# Designing a nanobody against a PemK/MazF toxin

The target is a type II toxin-antitoxin system toxin of the PemK/MazF family, from Pseudomonas.

Target sequence: MAKRFIPLPAPGDIVWCKFPETVGTPGPKRRPCLILGVFDDDHRVRVCYGTSRKTGPEEIFSGEFVMDPQDDGFEISGLGPRTKFDLNNTFDLPFTDRWFHPHRATTLPVPPPKMGTLHPSFMQAIRKALGRE

Starting nanobody, numbered sequentially rather than by an antibody scheme: QVQLVESGGGLVQAGGSLRLSCVVSGSIFVNFVMGWYRQAPGKQRELVAAISSTGDTHYVDSVKGRFTISKDNAKKTVYLQMNSLKPEDTADYFCNLMLGWFDDDEVWGQGTQVTVSS

Predicted complex (target, then binder):
Amino acid sequence: MAKRFIPLPAPGDIVWCKFPETVGTPGPKRRPCLILGVFDDDHRVRVCYGTSRKTGPEEIFSGEFVMDPQDDGFEISGLGPRTKFDLNNTFDLPFTDRWFHPHRATTLPVPPPKMGTLHPSFMQAIRKALGRE
Amino acid sequence: QVQLVESGGGLVQAGGSLRLSCVVSGSIFVNFVMGWYRQAPGKQRELVAAISSTGDTHYVDSVKGRFTISKDNAKKTVYLQMNSLKPEDTADYFCNLMLGWFDDDEVWGQGTQVTVSS
Repeated sequence: MAKRFIPLPAPGDIVWCKFPETVGTPGPKRRPCLILGVFDDDHRVRVCYGTSRKTGPEEIFSGEFVMDPQDDGFEISGLGPRTKFDLNNTFDLPFTDRWFHPHRATTLPVPPPKMGTLHPSFMQAIRKALGRE
Repeated sequence: QVQLVESGGGLVQAGGSLRLSCVVSGSIFVNFVMGWYRQAPGKQRELVAAISSTGDTHYVDSVKGRFTISKDNAKKTVYLQMNSLKPEDTADYFCNLMLGWFDDDEVWGQGTQVTVSS
């Protein structure tokens, strides 16, 4: 069946994901997704939707936060453009090549789907988007 | 189950230093994002400093250059070195673990009081 990526990522990692548009089917586009949780026992992760579209200030709604190239700590994310993450739009997915895509800018023999990680400077934005102020 | 126990608080003169410790206990297989928060009487709890699983750090502007967050993975301990303390730093200081979506994956310690006298 699908091949597992090893090792599992950590919460806060940003990965190339075939984010579903319909339940049970890998999405047609690869998207940057934020790892929200890791489930060791069954090799699954919880991811949320990321997009570079509709990222203007008036287009950011409840449960969403933005990472911008001008923000301190953006450079470790592996993102290029200003990107919005929607914490209300999530899936629990097997961490396999069915649902995730290798990030080609790596020297590893089997490149992982990880493109970067969330800098802790964004921790307050995440907490606000989660309603944990 | 994960538990956090803070220590190192106390009474100190303005300009002094304290080192807070947060000992993590329980079964943990995945590195965590750790933070120090503080709460003064009548105020909301606010972030002070955070450290990622990869060692990246963040500080709020009011403590930059004075406070340093660090961790010792062998001792499962996160530290907050507080130098050049000011009376406005007086608060209860709380250690926090945050694991994304899962509310029960966010863990708080009981807090340790820091009082800075003028």

None of these binders has been made or tested, and all structures and effects on binding are predictions.

## CDR3 and the target's C-terminal end

The first variant is G100S/D104G, in CDR3. Binder G100 only grazes target L36, and D104 has no steady partner. This variant is predicted to bind far more strongly than the start and becomes the working design. S100 rests on target P11, G104 brushes target R132, and binder W101 leaves target L36 for H119 and P120. The loop may be settling differently, but this pair alone cannot show which replacement is responsible.

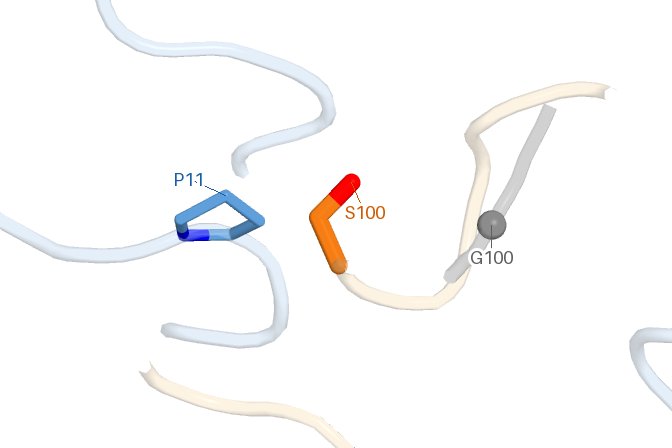
G100S beside target P11, with the old side chain gray, the new one orange and target residues blue. Throughout, dashed lines are the polar contacts of just the one model drawn; a bond that most other predictions lack is treated as absent in the text.

G104E replaces the glycine that brushes target R132. Predicted affinity is compromised, so glycine stays. The glutamate scarcely reaches R132 despite their opposite charges, the pose shifts, and binder W101 loses target L118 and H119. The loop probably benefits from glycine's small size or backbone freedom.

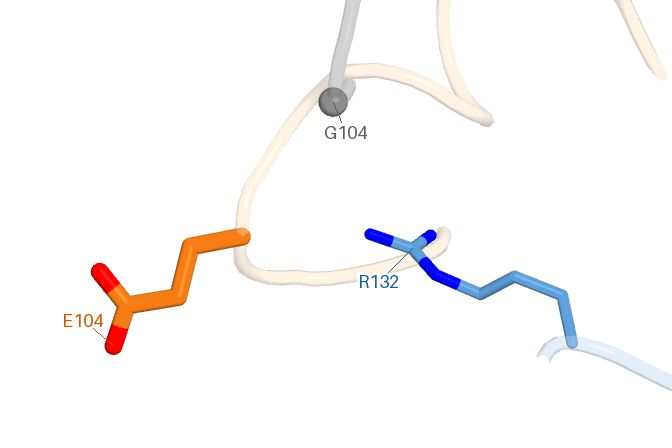
G104E near target R132.

## CDR2 and target P120

D56L changes a CDR2 aspartate that lies against target H119 and P120. The variant gains predicted affinity and becomes the working design. Leucine also packs on P120, and a nonpolar side chain plausibly suits the proline ring better than a carboxylate that must shed water to approach it.

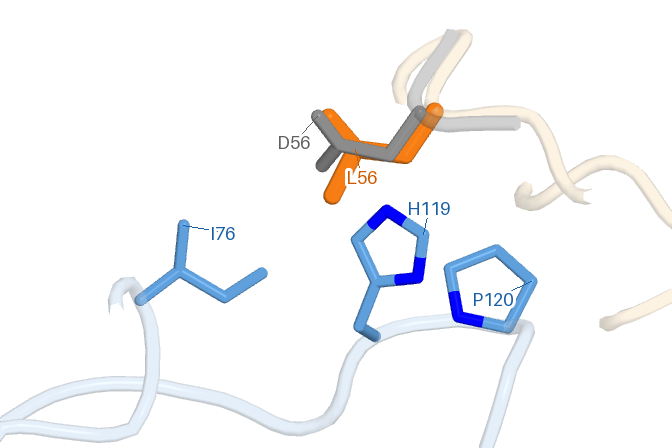
D56L with target I76, H119 and P120.

In S52D/T57I, binder S52 starts against target P120, while T57 lies lightly against target H119 and P120. The modelled interface is better than the working design's, and both replacements are carried forward. D52 keeps the P120 contact, and I57 has a backbone hydrogen bond to H119, as threonine did in the first variant. These contacts do not explain the gain or assign it to either replacement.

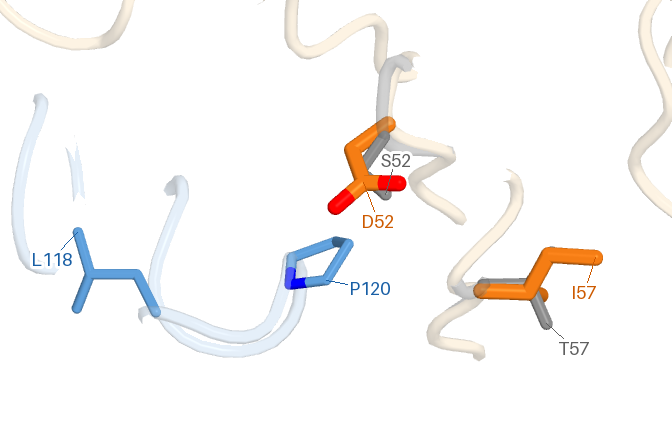
S52D/T57I with target L118 and P120.

## CDR3, its neighbors and the target's nonpolar surface

M34E/S100L alters a CDR1 methionine that barely reaches target M123 and the serine on target P11. With this pair, the predicted complex is far weaker, and neither is kept. L100 touches both P11 and M123, but E34 has no steady partner, and binder Y37, A50 and L56 all lose contacts. Position 34 usually faces a nanobody's core, where a charge would be disruptive, though leucine might also crowd the loop.

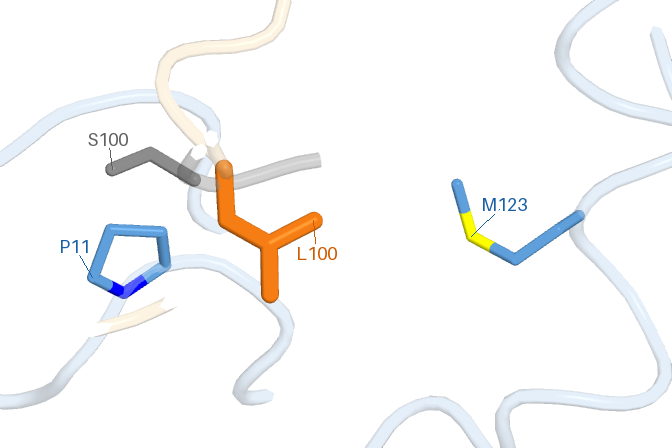
S100L with target P11 and M123.

Next comes D52L/F102I. Binder D52 lies on target P120, and F102 sits among target L34, L36, L87, L118 and I126. This binder is expected to bind far more weakly than the working design and is dropped. No reliable pose emerges, so new contacts cannot be read. Isoleucine may fill the nonpolar pocket less well than a flat ring, but D52L could also be responsible.

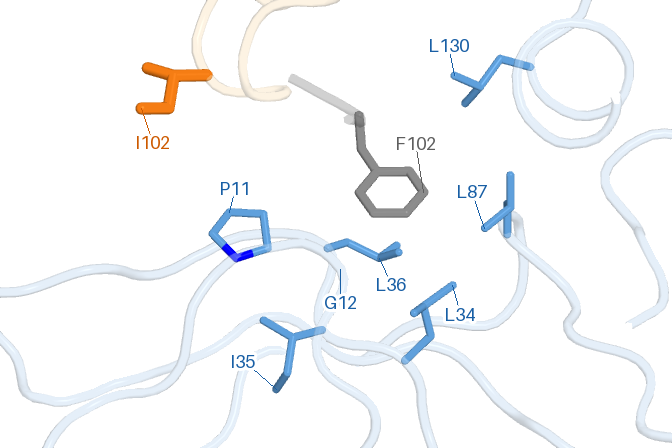
F102I, overlaid on the earlier pose, with target residues including L34, L36 and L87.

S100G removes the side chain resting on target P11 and restores the starting residue. Predicted affinity improves, and this becomes the working design. G100 only skims target P11 and L36, while binder F102 adds target L130 to its partners. Glycine may let the ring seat more fully. The result also suggests that D104G supplied the first gain, although CDR2 has changed since then.

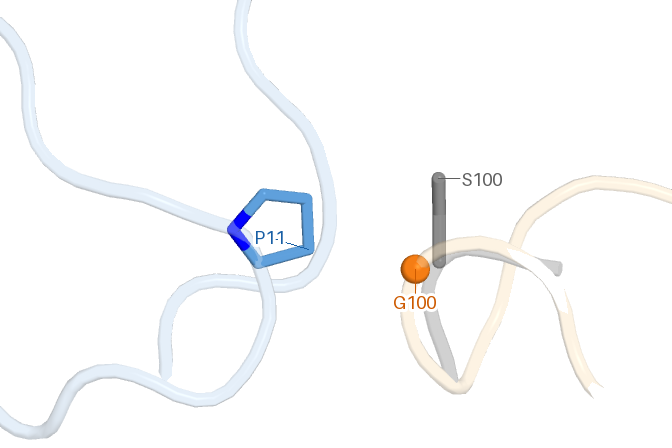
S100G beside target P11.

N96P/F102W changes the binder's asparagine on target M123 and its phenylalanine in the pocket. The variant loses a great deal of predicted affinity and is set aside. Its placement on the target is uncertain. Proline could distort the strand leading into CDR3, or tryptophan could be too large for the pocket; the pair does not separate these possibilities.

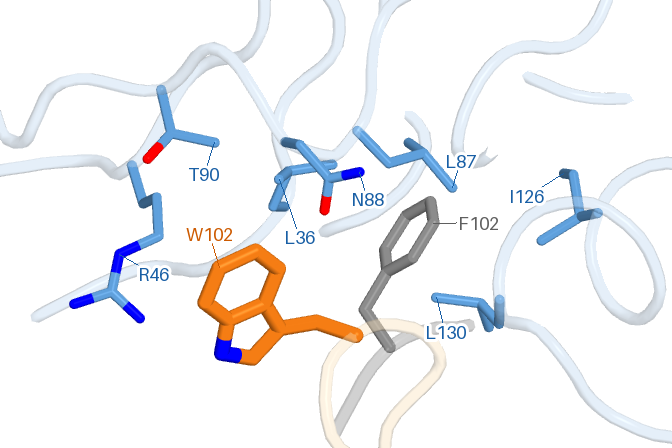
F102W, overlaid on the earlier pose, with target residues including L36, L87, I126 and L130.

D52L/W101R combines a replacement at target P120 with one at the tryptophan covering target L118, H119, P120, F122, M123 and I126. The computed interface is far worse, and the working design stands. L52 still touches P120, but the pose moves and R101 ends up near target R46, another positive charge. Trading broad aromatic packing for repulsion is a likely cause, although D52L is common to two much weaker predictions and may contribute.

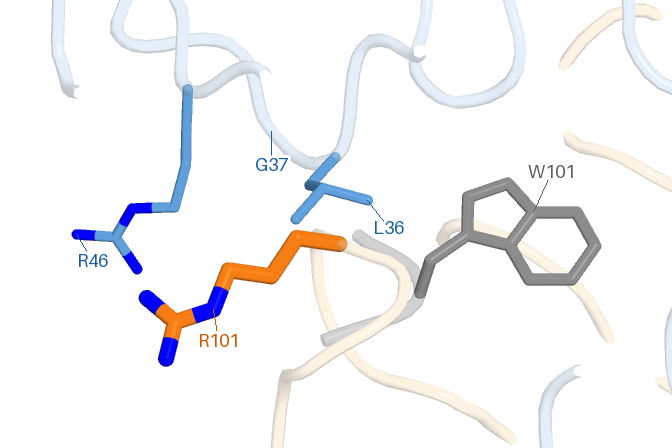
W101R with target L36, G37 and R46.

In N31V/G104M, binder N31 initially grazes target A10 and P11, and the G104 backbone hydrogen-bonds to target R132. When these replacements are introduced, the modelled complex is much weaker, so they are discarded. V31 has no steady contact. M104 keeps the hydrogen bond and reaches target L36, I126 and L130, but the pose shifts and binder A50, L56 and N96 lose contacts. Methionine may compete for the surface that F102 uses, though its effect is not isolated.

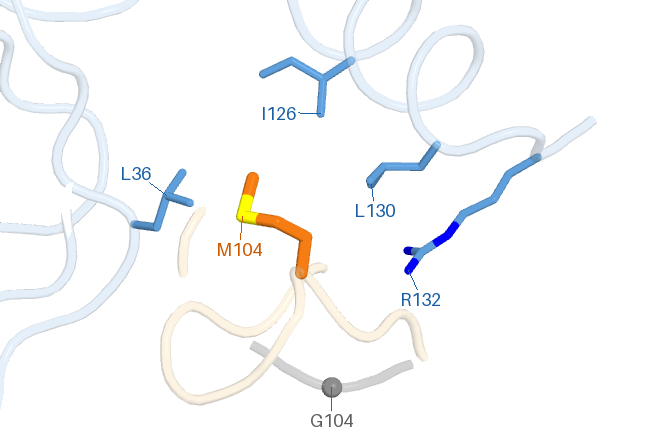
G104M with target L36, I126, L130 and R132.

## CDR2, CDR1 and the rim of the site

A50T enlarges a CDR2 alanine that packs on target P120. This binder is predicted to bind far more weakly, and alanine stays. Threonine hydrogen-bonds to the P120 backbone and touches target M123, so the contacts alone do not explain the loss. The space may be too tight for a branched side chain.

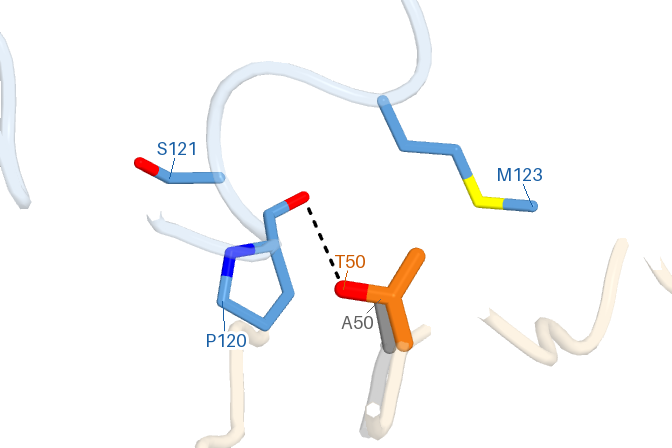
A50T with target P120, S121 and M123.

H58Q replaces a histidine lying on target P120 and S121. Predicted affinity falls, and histidine is retained. Glutamine keeps both contacts and hydrogen-bonds to target D72, but binder A50 comes away from P120. A flat ring may support this close fit better than a flexible amide.

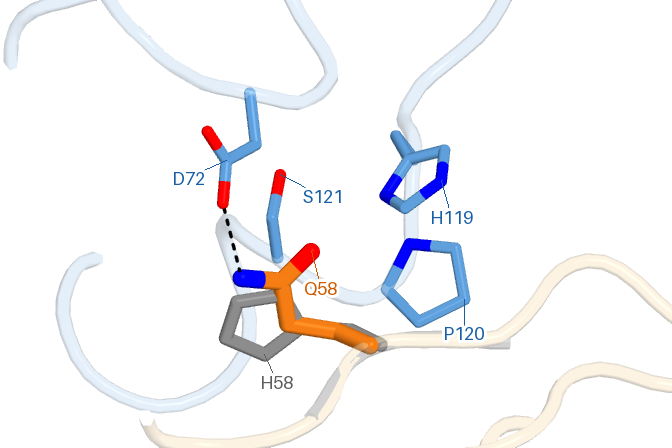
H58Q with target D72, H119, P120 and S121.

N31S/D105P changes two peripheral binder residues: N31 skims target A10 and P11, and D105 skims target R132. The variant loses predicted affinity and is not adopted. S31 and P105 remain marginal contacts, while binder A50 again loses target P120. Proline might constrain CDR3 or remove a useful charge, but the cause is unclear.

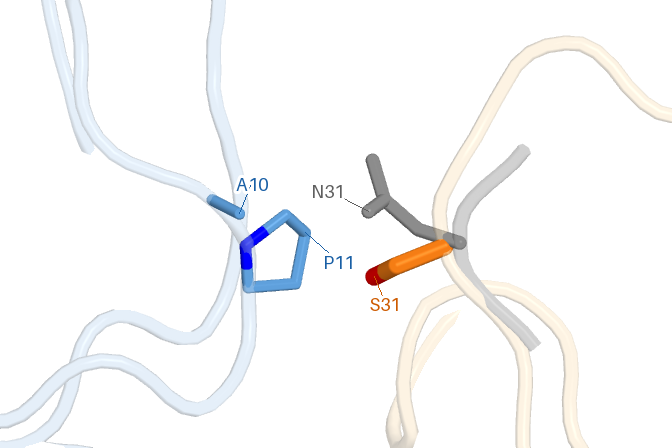
N31S near target A10 and P11.

N31T/L56Q pairs the same CDR1 position with the leucine now lying on target H119 and P120. The interface is predicted to be far worse, so the working design is unchanged. Both new residues keep the old partners, though binder A50 loses P120. Together with D56L, this suggests that position 56 favors a nonpolar side chain, but N31T may share in the loss.

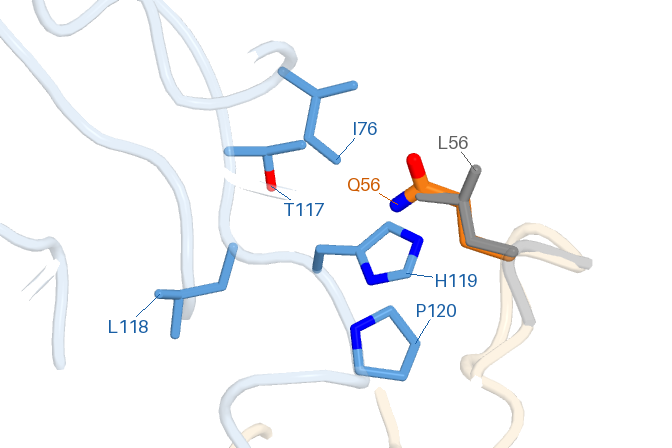
L56Q with target residues including I76, H119 and P120.

## Around target R127 and R132

E106D shortens the binder glutamate that forms salt bridges with target R127 and R132 and also packs on R132. With this replacement, the predicted complex is about as tight as before, and E106 stays. Aspartate preserves both salt bridges, so charge appears to matter more than length.

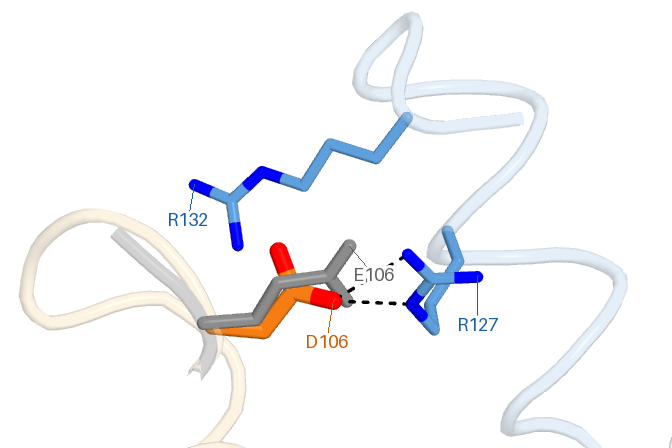
E106D with target R127 and R132.

N96W replaces the binder's asparagine on target M123. The variant is expected to bind far more weakly and is dropped. W96 touches target M123 and R127, but binder W101 loses target H119 and F122, and A50 loses P120. The large ring probably pushes established contacts apart.

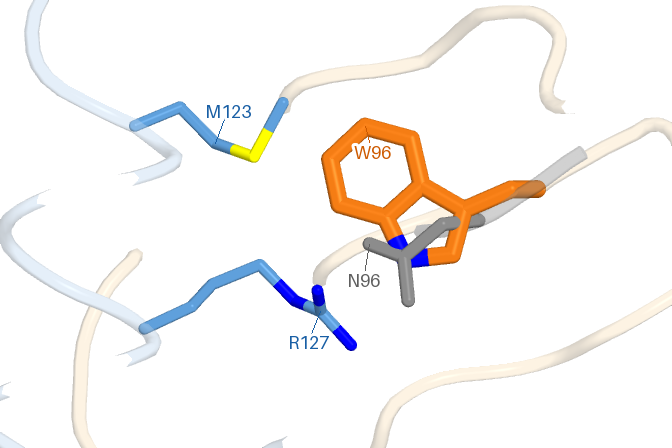
N96W with target M123 and R127.

N31H/E106D changes the binder residue grazing target A10 and P11 along with the glutamate between the target arginines. Predicted affinity is essentially unaltered, and the pair is not carried forward. H31 packs on A10 and P11, and D106 keeps both salt bridges. Since E106D alone is also neutral, the added CDR1 packing seems to contribute little.

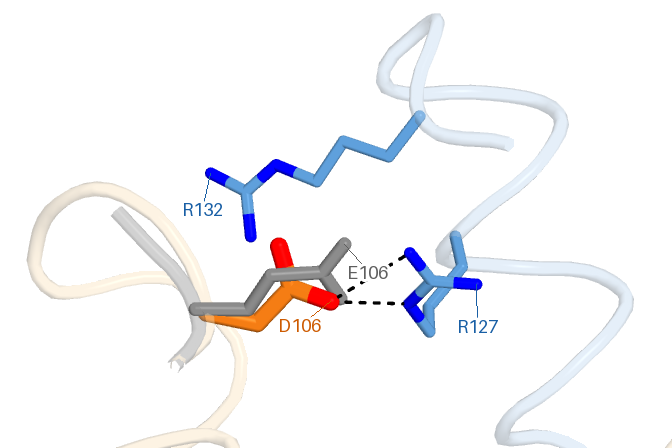
E106D, in the N31H/E106D variant, with target R127 and R132.

## What this target asks of a binder

The best design overall carries S52D/D56L/T57I/D104G, with position 100 back at glycine. It is predicted to bind far more strongly than the start, and its interface is modelled with confidence.

Final sequence: QVQLVESGGGLVQAGGSLRLSCVVSGSIFVNFVMGWYRQAPGKQRELVAAIDSTGLIHYVDSVKGRFTISKDNAKKTVYLQMNSLKPEDTADYFCNLMLGWFDGDEVWGQGTQVTVSS

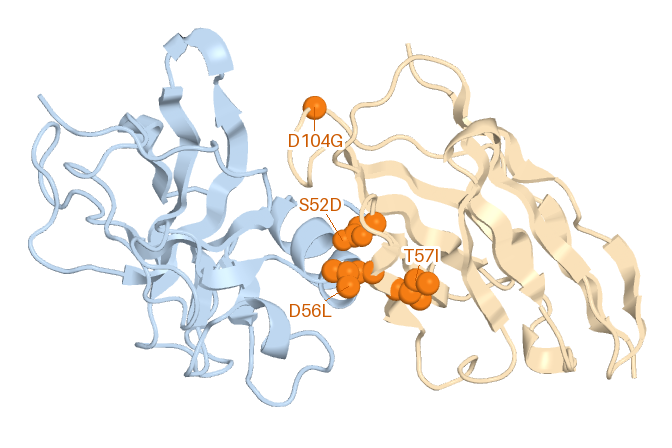
The final complex, with the target pale blue, the binder pale orange and side chains that differ from the start as orange spheres.

The predictions favor two aromatic anchors in CDR3: W101 across the target's L118 to I126 stretch, and F102 in the pocket of target L34, L36, L87, L118, I126 and L130. Both were replaced only in paired variants, so their importance is inferred partly from their contacts. Glycines at binder positions 100 and 104 appear to help them seat.

Around target P120, the models favor a small A50, a nonpolar L56 and the ring of H58, along with the D52/I57 pair. Binder V33, Y37, N96 and M98 cover target M123, and either acidic residue at binder position 106 pairs with target R127 and R132.

The predictions argue against extra bulk at binder positions 50 and 96, against the side chains tried at 100 and 104 and, less certainly, against a positive charge near target R46. A new hydrogen bond or packing contact is seldom favored when it disturbs the fit around target P120 and M123.